Mutations in a minibinder designed against a bacterial pyridoxamine 5'-phosphate oxidase N-terminal domain-containing protein

The starting design was a 68-residue minibinder that sat on its target, a bacterial pyridoxamine 5'-phosphate oxidase N-terminal domain-containing protein, using two helices and the loop between them. All structures and outcomes described here were computed, and none has been tested experimentally.

Target sequence: MCAVPQPAGLWRWRKGACPARLFSPAAGGPSMRGEVRLNEAEFWRKVHEVARKATWAYLATTVGDQPKVRVVHPAFEAERLWIATGRSSNKVRQIEKNPKVELFFHMGPELVHLTVTGTARFVDDIEEKKRVWNSKVFDYDLAQFWPGGPESPDFGLLLVTPSRVELTTLADMTQGLKPEVWRPHKS

Starting binder sequence: GPTLFDVLLMYFNFEDAIERGLRRAAGLPPDPDDPIPESDFSPEEKAIQAEIARRYLAMLREYLRSQQ

Folding the sequences together gives this model.
């Protein structure tokens, strides 16, 4: 009597009064994004490690059709990305006009490339800012830069919601393997 | 004391605000390449930018002393 994923496929179905357990394609089914099946927990563990080890990311924004790039130090919280920033910075104004962004992380010497494509918004709600401040997602003491705490006049937060996350390593490239690609699930 | 990481993080977190505060403190005109005109900043915002610039310089000076 086997309601198991493997020996999967079988039988089937049996039959009748038997509690048939079907092998489920729920994990990594063919409808998954990018045509690549992912173990999402393992993927996100790798992404978080790469971001931490790379330290710096290059944040791309736009002014009209002109790309703009600068260095940031973002922090992942699960599948979303926080950037602490001064409120009067050019990147904040640019994102307010066009929320489309991309971040690129390079981690050497392994030549790991992490690309995060998504949208950013400025977070102005004080209760959300306090939650993030107290969450310790940043790997440094925010109070060193904003000593008044989450209510400091120039403490700003950008929230990046990814629409595509791509991870490539030198090993993958030398073996002709495609990048690992993640996309959010439909709600 | 502050590390190089701390100095770089201060710079990248506040970049534009630091430059505005430093130029004003030096009596220099606004940077002609700054896309935000001077009139867009309230007196309160200018004071915040001045404080940020002051804190950046203090952090940088302490870091440089530690490299002695």
């Amino acid at each position: 009597m086997c309601a198991v994923p493997q020996p999967a496929g079988l039988w089937r179905w049996r039959k009748g009064a038997c509690p048939a357990r079907l092998f489920s394609p729920a994990a990594g089914g063919p409808s998954m994004r990018g045509e690549v099946r992912l173990n999402e927990a393992e993927f996100w563990r790798k992404v978080h490690e790469v971001a931490r080890k790379a330290t710096w990311a290059y944040l791309a924004t736009t002014v009209g059709d002109q790309p703009k790039v600068r260095v940031v130090h973002p922090a992942f919280e699960a599948e979303r990305l926080w950037i602490a920033t001064g409120r009067s910075s050019n990147k904040v104004r640019q994102i307010e006009k066009n929320p489309k962004v991309e971040l690129f992380f390079h981690m050497g010497p392994e030549l790991v490339h992490l690309t995060v494509t998504g949208t950013a918004r400025f977070v102005d709600d004080i209760e959300e800012k306090k939650r993030v401040w107290n969450s310790k997602v940043f790997d440094y003491d925010l109070a060193q830069f904003w000593p008044g705490g989450p209510e400091s006049p120039d403490f700003g937060l950008l929230l990046v919601t990814p629409s595509r996350v791509e991870l490539t390593t030198l090993a993958d490239m030398t073996q002709g393997l495609k990048p690992e690609v993640w996309r959010p699930h439909k709600s | 004391g502050p590390t190089l990481f701390d100095v770089l993080l201060m710079y990248f977190n506040f970049e534009d605000a630091i430059e505005r505060g430093l130029r004003r403190a030096a009596g220099l005109p606004p940077d002609p390449d700054d896309p935000i005109p001077e009139s867009d900043f309230s007196p309160e915002e200018k004071a915040i930018q001045a404080e940020i610039a002051r804190r950046y310089l203090a952090m940088l000076r302490e870091y440089l002393r530690s490299q002695q």

Helix 1 supplied most of the interface. Its F5, L8, L9, M10, F12 and F14 lay across a largely aromatic target surface that included W56, H73, Y140, F145 and W146. Further along, the binder's N13, D16 and R20 hydrogen-bonded to the target segment from G86 to N90. The binder's loop met target N90 and R93, while helix 2 reached target S88, Q144, F145, P147, P153 and D154. Each mutant was made from, and compared with, the best design at that point, termed the parent.

Mutant 1. N13W was likely a large setback for binding. In helix 1, N13 had touched target W146 and made a main-chain hydrogen bond with G86. Tryptophan kept both, reached target A84, T85 and Y140, and added hydrogen bonds to A84 and K91. Elsewhere, binder D6 and E45 gained polar contacts, but F14 left target F145, R20 lost its bond to S88, and P35 left N90. The indole was probably too bulky to fit without disturbing its neighbors. The starting design remained the parent.

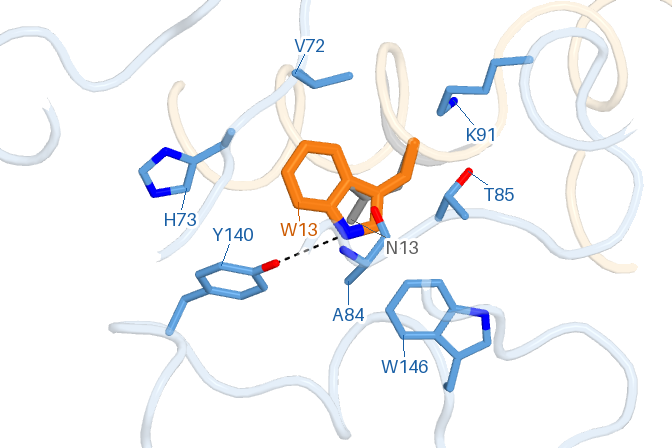
N13W near target H73, A84, T85, K91, Y140 and W146, with the old side chain in gray, the new one in orange and target residues in blue. Only one of the repeated predictions is pictured each time, with dashes for its possible hydrogen bonds; some don't hold up in repeat predictions, and the text doesn't count them.

Mutant 2. Relative to the parent, N13I gave stronger predicted binding. Isoleucine preserved the contacts with target G86 and W146, settled against T85 and F145, and gained a hydrogen bond from its backbone to K91. No losses appeared elsewhere. A medium-sized hydrocarbon presumably suited these aromatic surroundings better than a polar amide, which is costly to bury. N13I was carried forward.

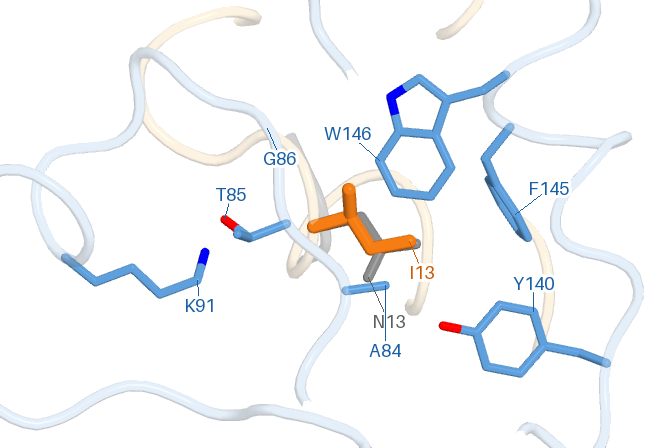
N13I beside target T85, G86, K91, F145 and W146.

Mutant 3. The modeled interaction of the I13V mutant lost strength against the parent. Valine retained the backbone hydrogen bonds and still touched target T85 and W146 but, being one carbon shorter, no longer reached F145. This suggested that the site rewarded a nonpolar side chain long enough to meet that ring. I13 was kept.

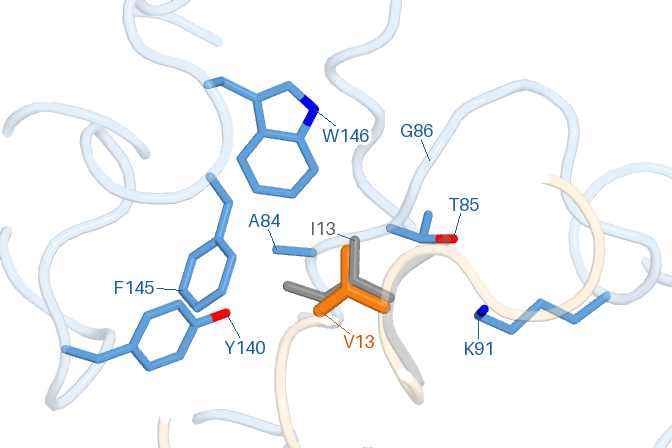
I13V among target T85, G86, F145 and W146.

Mutant 4. F12W appeared to impair binding in the model. F12, in helix 1, had rested against target W56 and V71. Tryptophan kept V71 and the backbone bond to K91 but lost W56, and binder R20 lost its hydrogen bond to the S88 backbone. The fused rings may have been too wide to sit where the single ring had, so that a larger side chain engaged less of the target. The mutation was dropped.

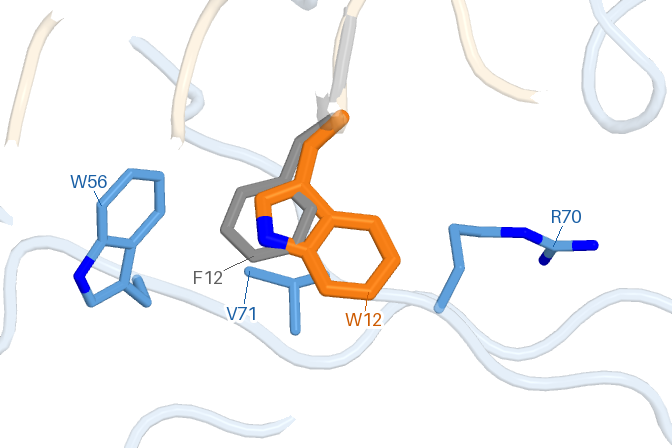
F12W with target W56, R70 and V71.

Mutant 5. Modeling suggested that, with A17E, the binder gained affinity for the target. A17, in helix 1, had only grazed target S88. Glutamate lay against G86 and S89 and hydrogen-bonded to the S88 side chain and the backbone of S88 and S89. Binder I13 also gained a backbone bond to T85 and F14 reached D154, although D6 lost contact with Q144. A carboxylate is a good acceptor for backbone NH groups and serine hydroxyls, which plausibly explained its fit to this target loop. A17E joined N13I in the parent.

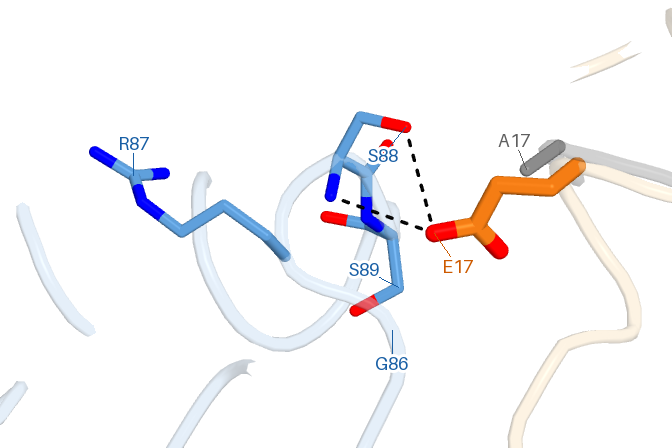
A17E at the target loop formed by G86, R87, S88 and S89.

Mutant 6. F5Y likely made little difference to binding. Near the start of helix 1, F5 had contacted target T55, W56 and H73. Tyrosine stayed against W56 and H73, hydrogen-bonded to H73 and reached Y140, but it left T55, and binder L9 lost contact with H73. The gains and losses may have canceled, and the parent kept F5.

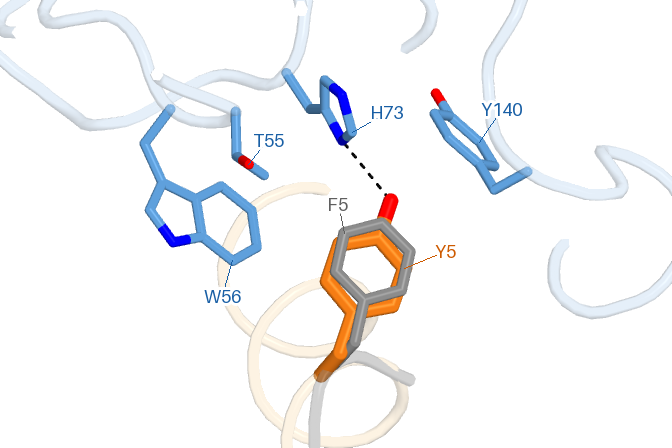
F5Y with target T55, W56, H73 and Y140.

Mutant 7. In predicted binding, D40Y and the parent were about equivalent. D40, in the binder's loop, had formed a salt bridge with target R93, whereas tyrosine simply lay against that arginine. Binder E17 fitted more closely to S88, and P35 lost contact with N90. Either the salt bridge contributed little, as is common for exposed ion pairs, or the aromatic contact compensated for it. D40 was retained.

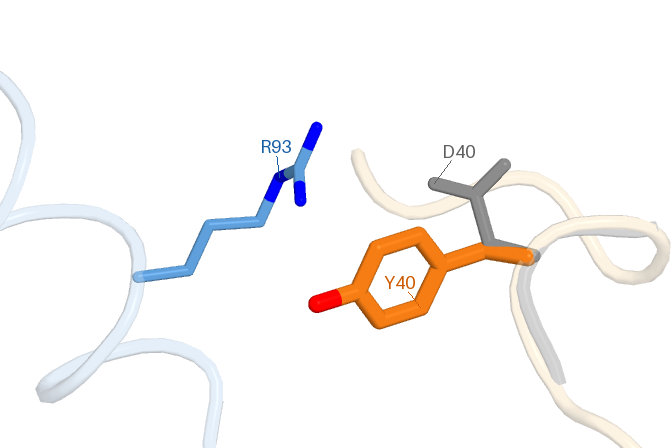
D40Y next to target R93.

Mutant 8. The computed interaction of the E17Q mutant was weaker than the parent's. Glutamine kept a hydrogen bond to the target S88 backbone and formed one with D154, but lost those to the S88 side chain and S89 backbone. Binder D16 also lost a hydrogen bond to N90, I13 exchanged T85 for K91 as a backbone partner, and F14 left D154. New contacts from F12 to K91 and E15 to R70 evidently did not compensate. Because the two side chains are similar in size, the result pointed to the charge and acceptor oxygens of glutamate. E17 stayed.

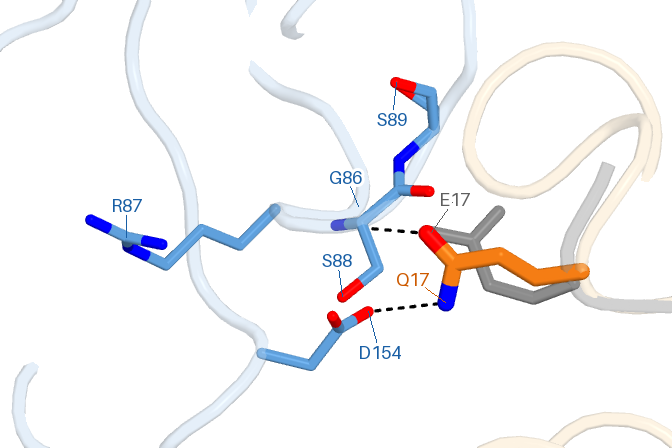
E17Q with target G86, R87, S88, S89 and D154.

Mutant 9. M10F appeared to leave predicted binding essentially unchanged. Methionine and phenylalanine at this helix 1 position both leaned on target F145. The new ring found no further partner, and binder F14 lost its contacts with F145 and D154. Either hydrophobic side chain seemed adequate here, and M10 was kept.

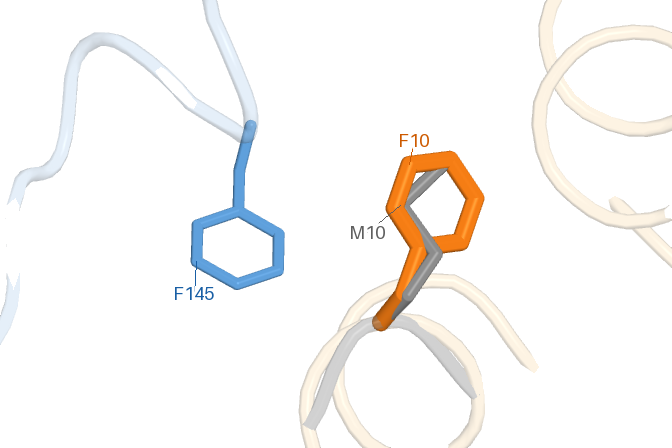
M10F against target F145.

Mutant 10. Modeling indicated that P35D raised the binder's affinity. P35, in the loop, had merely touched target N90. Aspartate maintained that contact, bonded to N90 through its backbone and added a hydrogen bond to Q94. Unlike proline, aspartate has both a backbone NH and a polar side chain, which probably matched the amides on this target helix. P35D was added to the parent, alongside N13I and A17E.

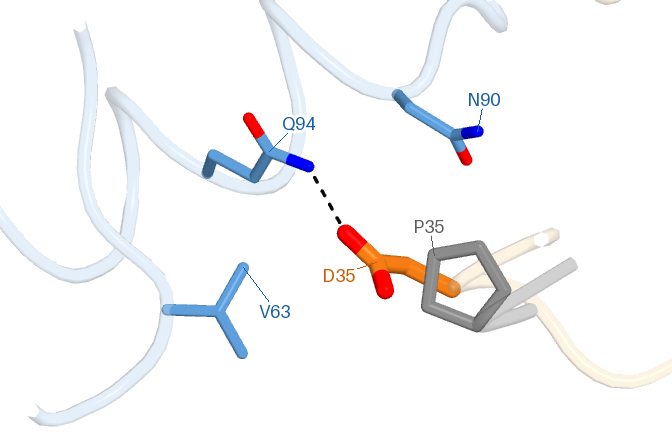
P35D with target V63, N90 and Q94.

Mutant 11. F12Y was likely neutral for binding. Tyrosine contacted target W56 and V71 just as phenylalanine had, and its hydroxyl found no hydrogen-bonding partner on the target. Together with F12W, this suggested that the site preferred a single six-membered ring and tolerated a hydroxyl on it. The parent kept F12.

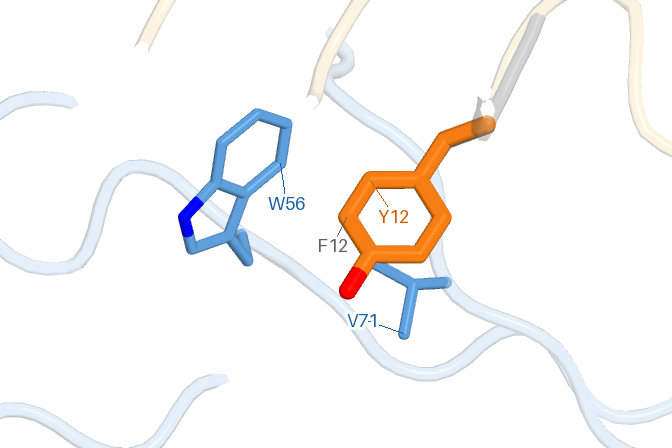
F12Y with target W56 and V71.

Mutant 12. Compared with the parent, R20S was predicted to bind more weakly. From helix 1, R20 had hydrogen-bonded to target N90 and the S88 backbone, whereas serine made no lasting contact. Binder D35 also lost its backbone bond to N90, and Q49 its bond to S88. The long arginine apparently both reached the target and steadied the surrounding polar network, so it was retained.

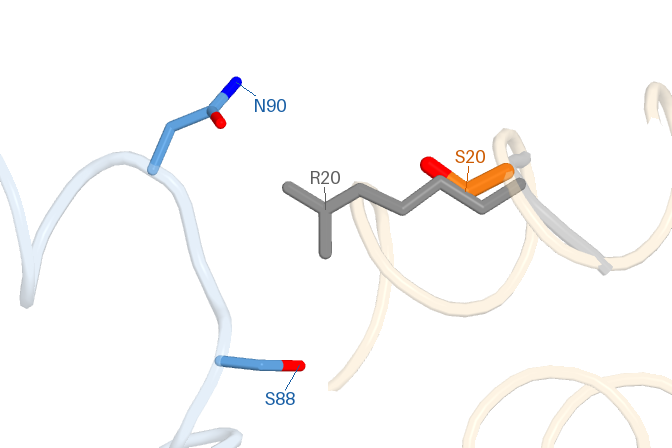
R20S with target S88 and N90.

Mutant 13. The modeled interaction of the I13M mutant roughly kept the parent's strength. Methionine reproduced the contacts of isoleucine, including target F145, and extended to A84 and Y140. Binder F5 also reached Y140, while F14 left D154. The flexible chain probably fitted where the rigid tryptophan had not, although the extra reach brought no clear benefit, perhaps because ordering such a chain costs entropy. I13 remained.

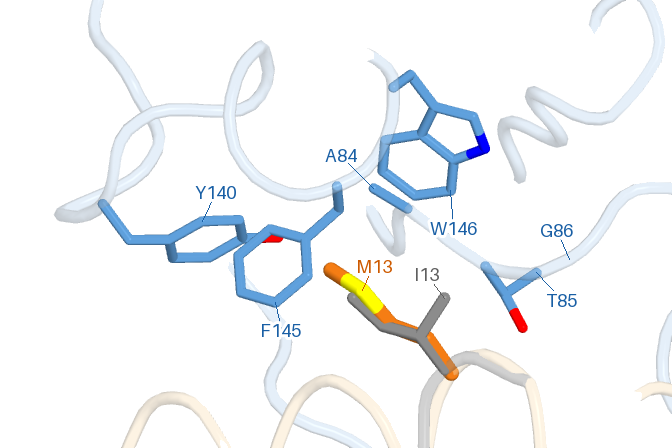
I13M among target A84, T85, G86, Y140, F145 and W146.

Mutant 14. E17A, which restored the original residue, appeared to weaken binding in the model. Alanine only brushed target S88 and gave up the glutamate's hydrogen bonds to S88 and S89. Binder D16 left S89, I13 lost its bond to T85, and F14 left D154. Target K91 gained backbone bonds from binder F12 and I13 and a salt bridge with E15, but these evidently could not replace the lost anchoring. E17 was retained.

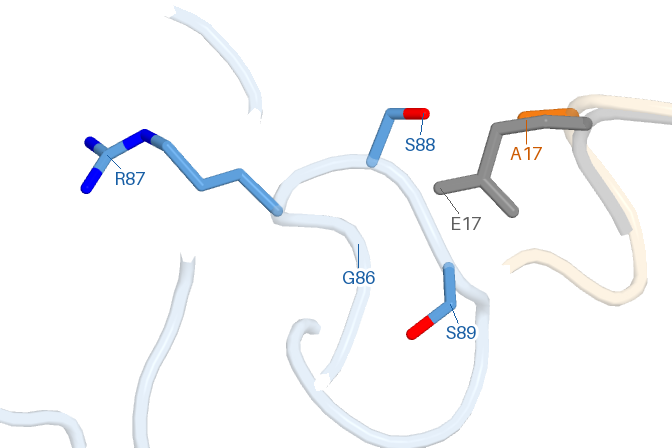
E17A beside target G86, R87, S88 and S89.

Mutant 15. Modeling suggested that E17Q, now made in the parent carrying D35, lowered affinity. Glutamine touched target G86 and S88 but hydrogen-bonded only to the S88 backbone, with no bond to D154 this time. As in mutant 8, binder D16 lost a bond to N90, I13 switched from T85 to K91, and F14 left D154. The same outcome in both backgrounds supported a preference for the carboxylate, and the parent was unchanged.

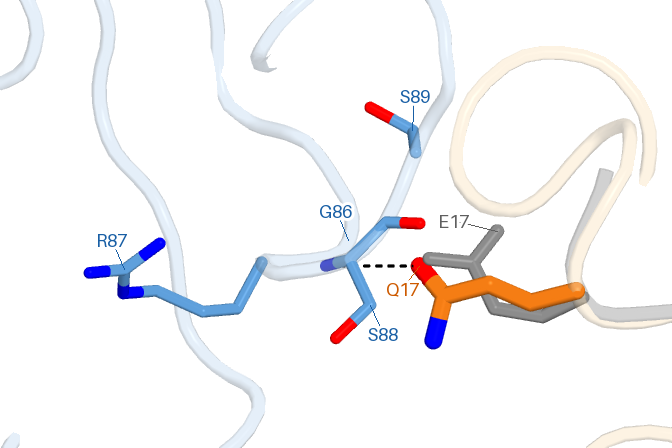
E17Q beside target G86, R87, S88 and S89.

Mutant 16. D33L likely had no appreciable effect on binding. D33, in the binder's loop, had made only glancing contact with target N90, and leucine had no persistent target partner. The position seemed too peripheral for this change in charge and polarity to matter, and the mutation was not adopted.

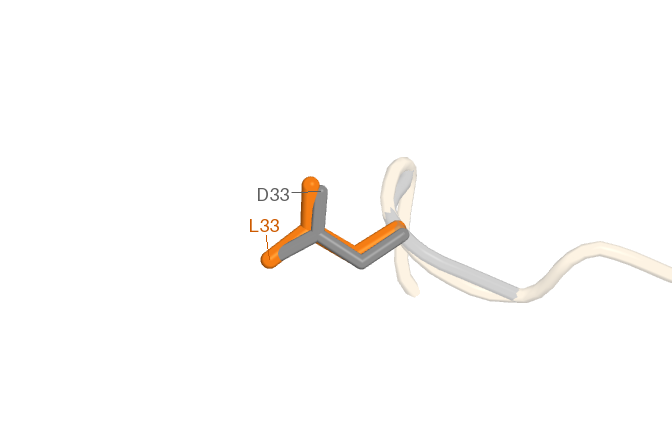
D33L, with no target residue near enough to be drawn.

The best design overall was mutant 10, which combined N13I, A17E and P35D. It was predicted to bind far better than the starting design, and its interface was modeled with confidence.

Final binder sequence: GPTLFDVLLMYFIFEDEIERGLRRAAGLPPDPDDDIPESDFSPEEKAIQAEIARRYLAMLREYLRSQQ

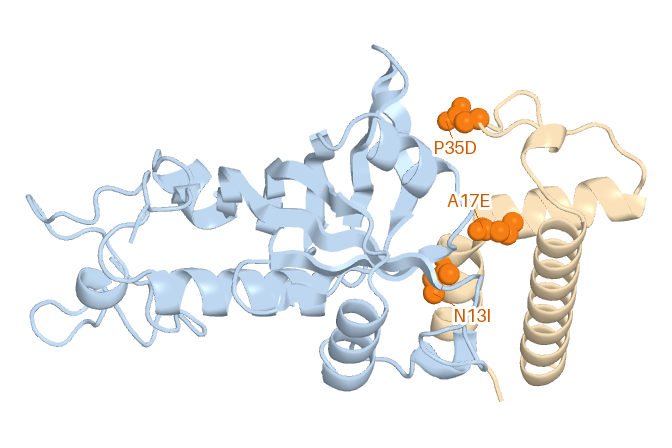
The whole final complex, with the target in pale blue, the binder in pale orange and the side chains that differ from the start as orange spheres.

For this target, the predictions favored a binder that was nonpolar against the aromatic surface and rich in hydrogen-bonding groups against the segment from G86 to Q94. At binder position 13, they favored a medium-sized hydrophobic side chain, isoleucine or methionine, that reached target F145 as well as T85 and W146. Position 12 suited phenylalanine or tyrosine against target W56 and V71. Position 5 accepted either of those rings, and position 10 accepted methionine or phenylalanine.

On the polar side, the predictions favored glutamate at binder position 17 to engage target S88 and S89, arginine at 20 to bridge S88 and N90, and aspartate at 35 to meet N90 and Q94. Binder L8, L9, F14, D16 and helix 2 also contributed contacts but were not varied, so their preferences remained unknown. The substitutions tried at loop positions 33 and 40 made little difference.

The predictions argued against tryptophan at 12 and especially at 13, asparagine or the shorter valine at 13, glutamine or alanine at 17, and serine at 20. Added bulk and extra contacts were not enough in themselves: the favored mutations matched the local size and chemistry of the target while leaving neighboring interactions largely intact.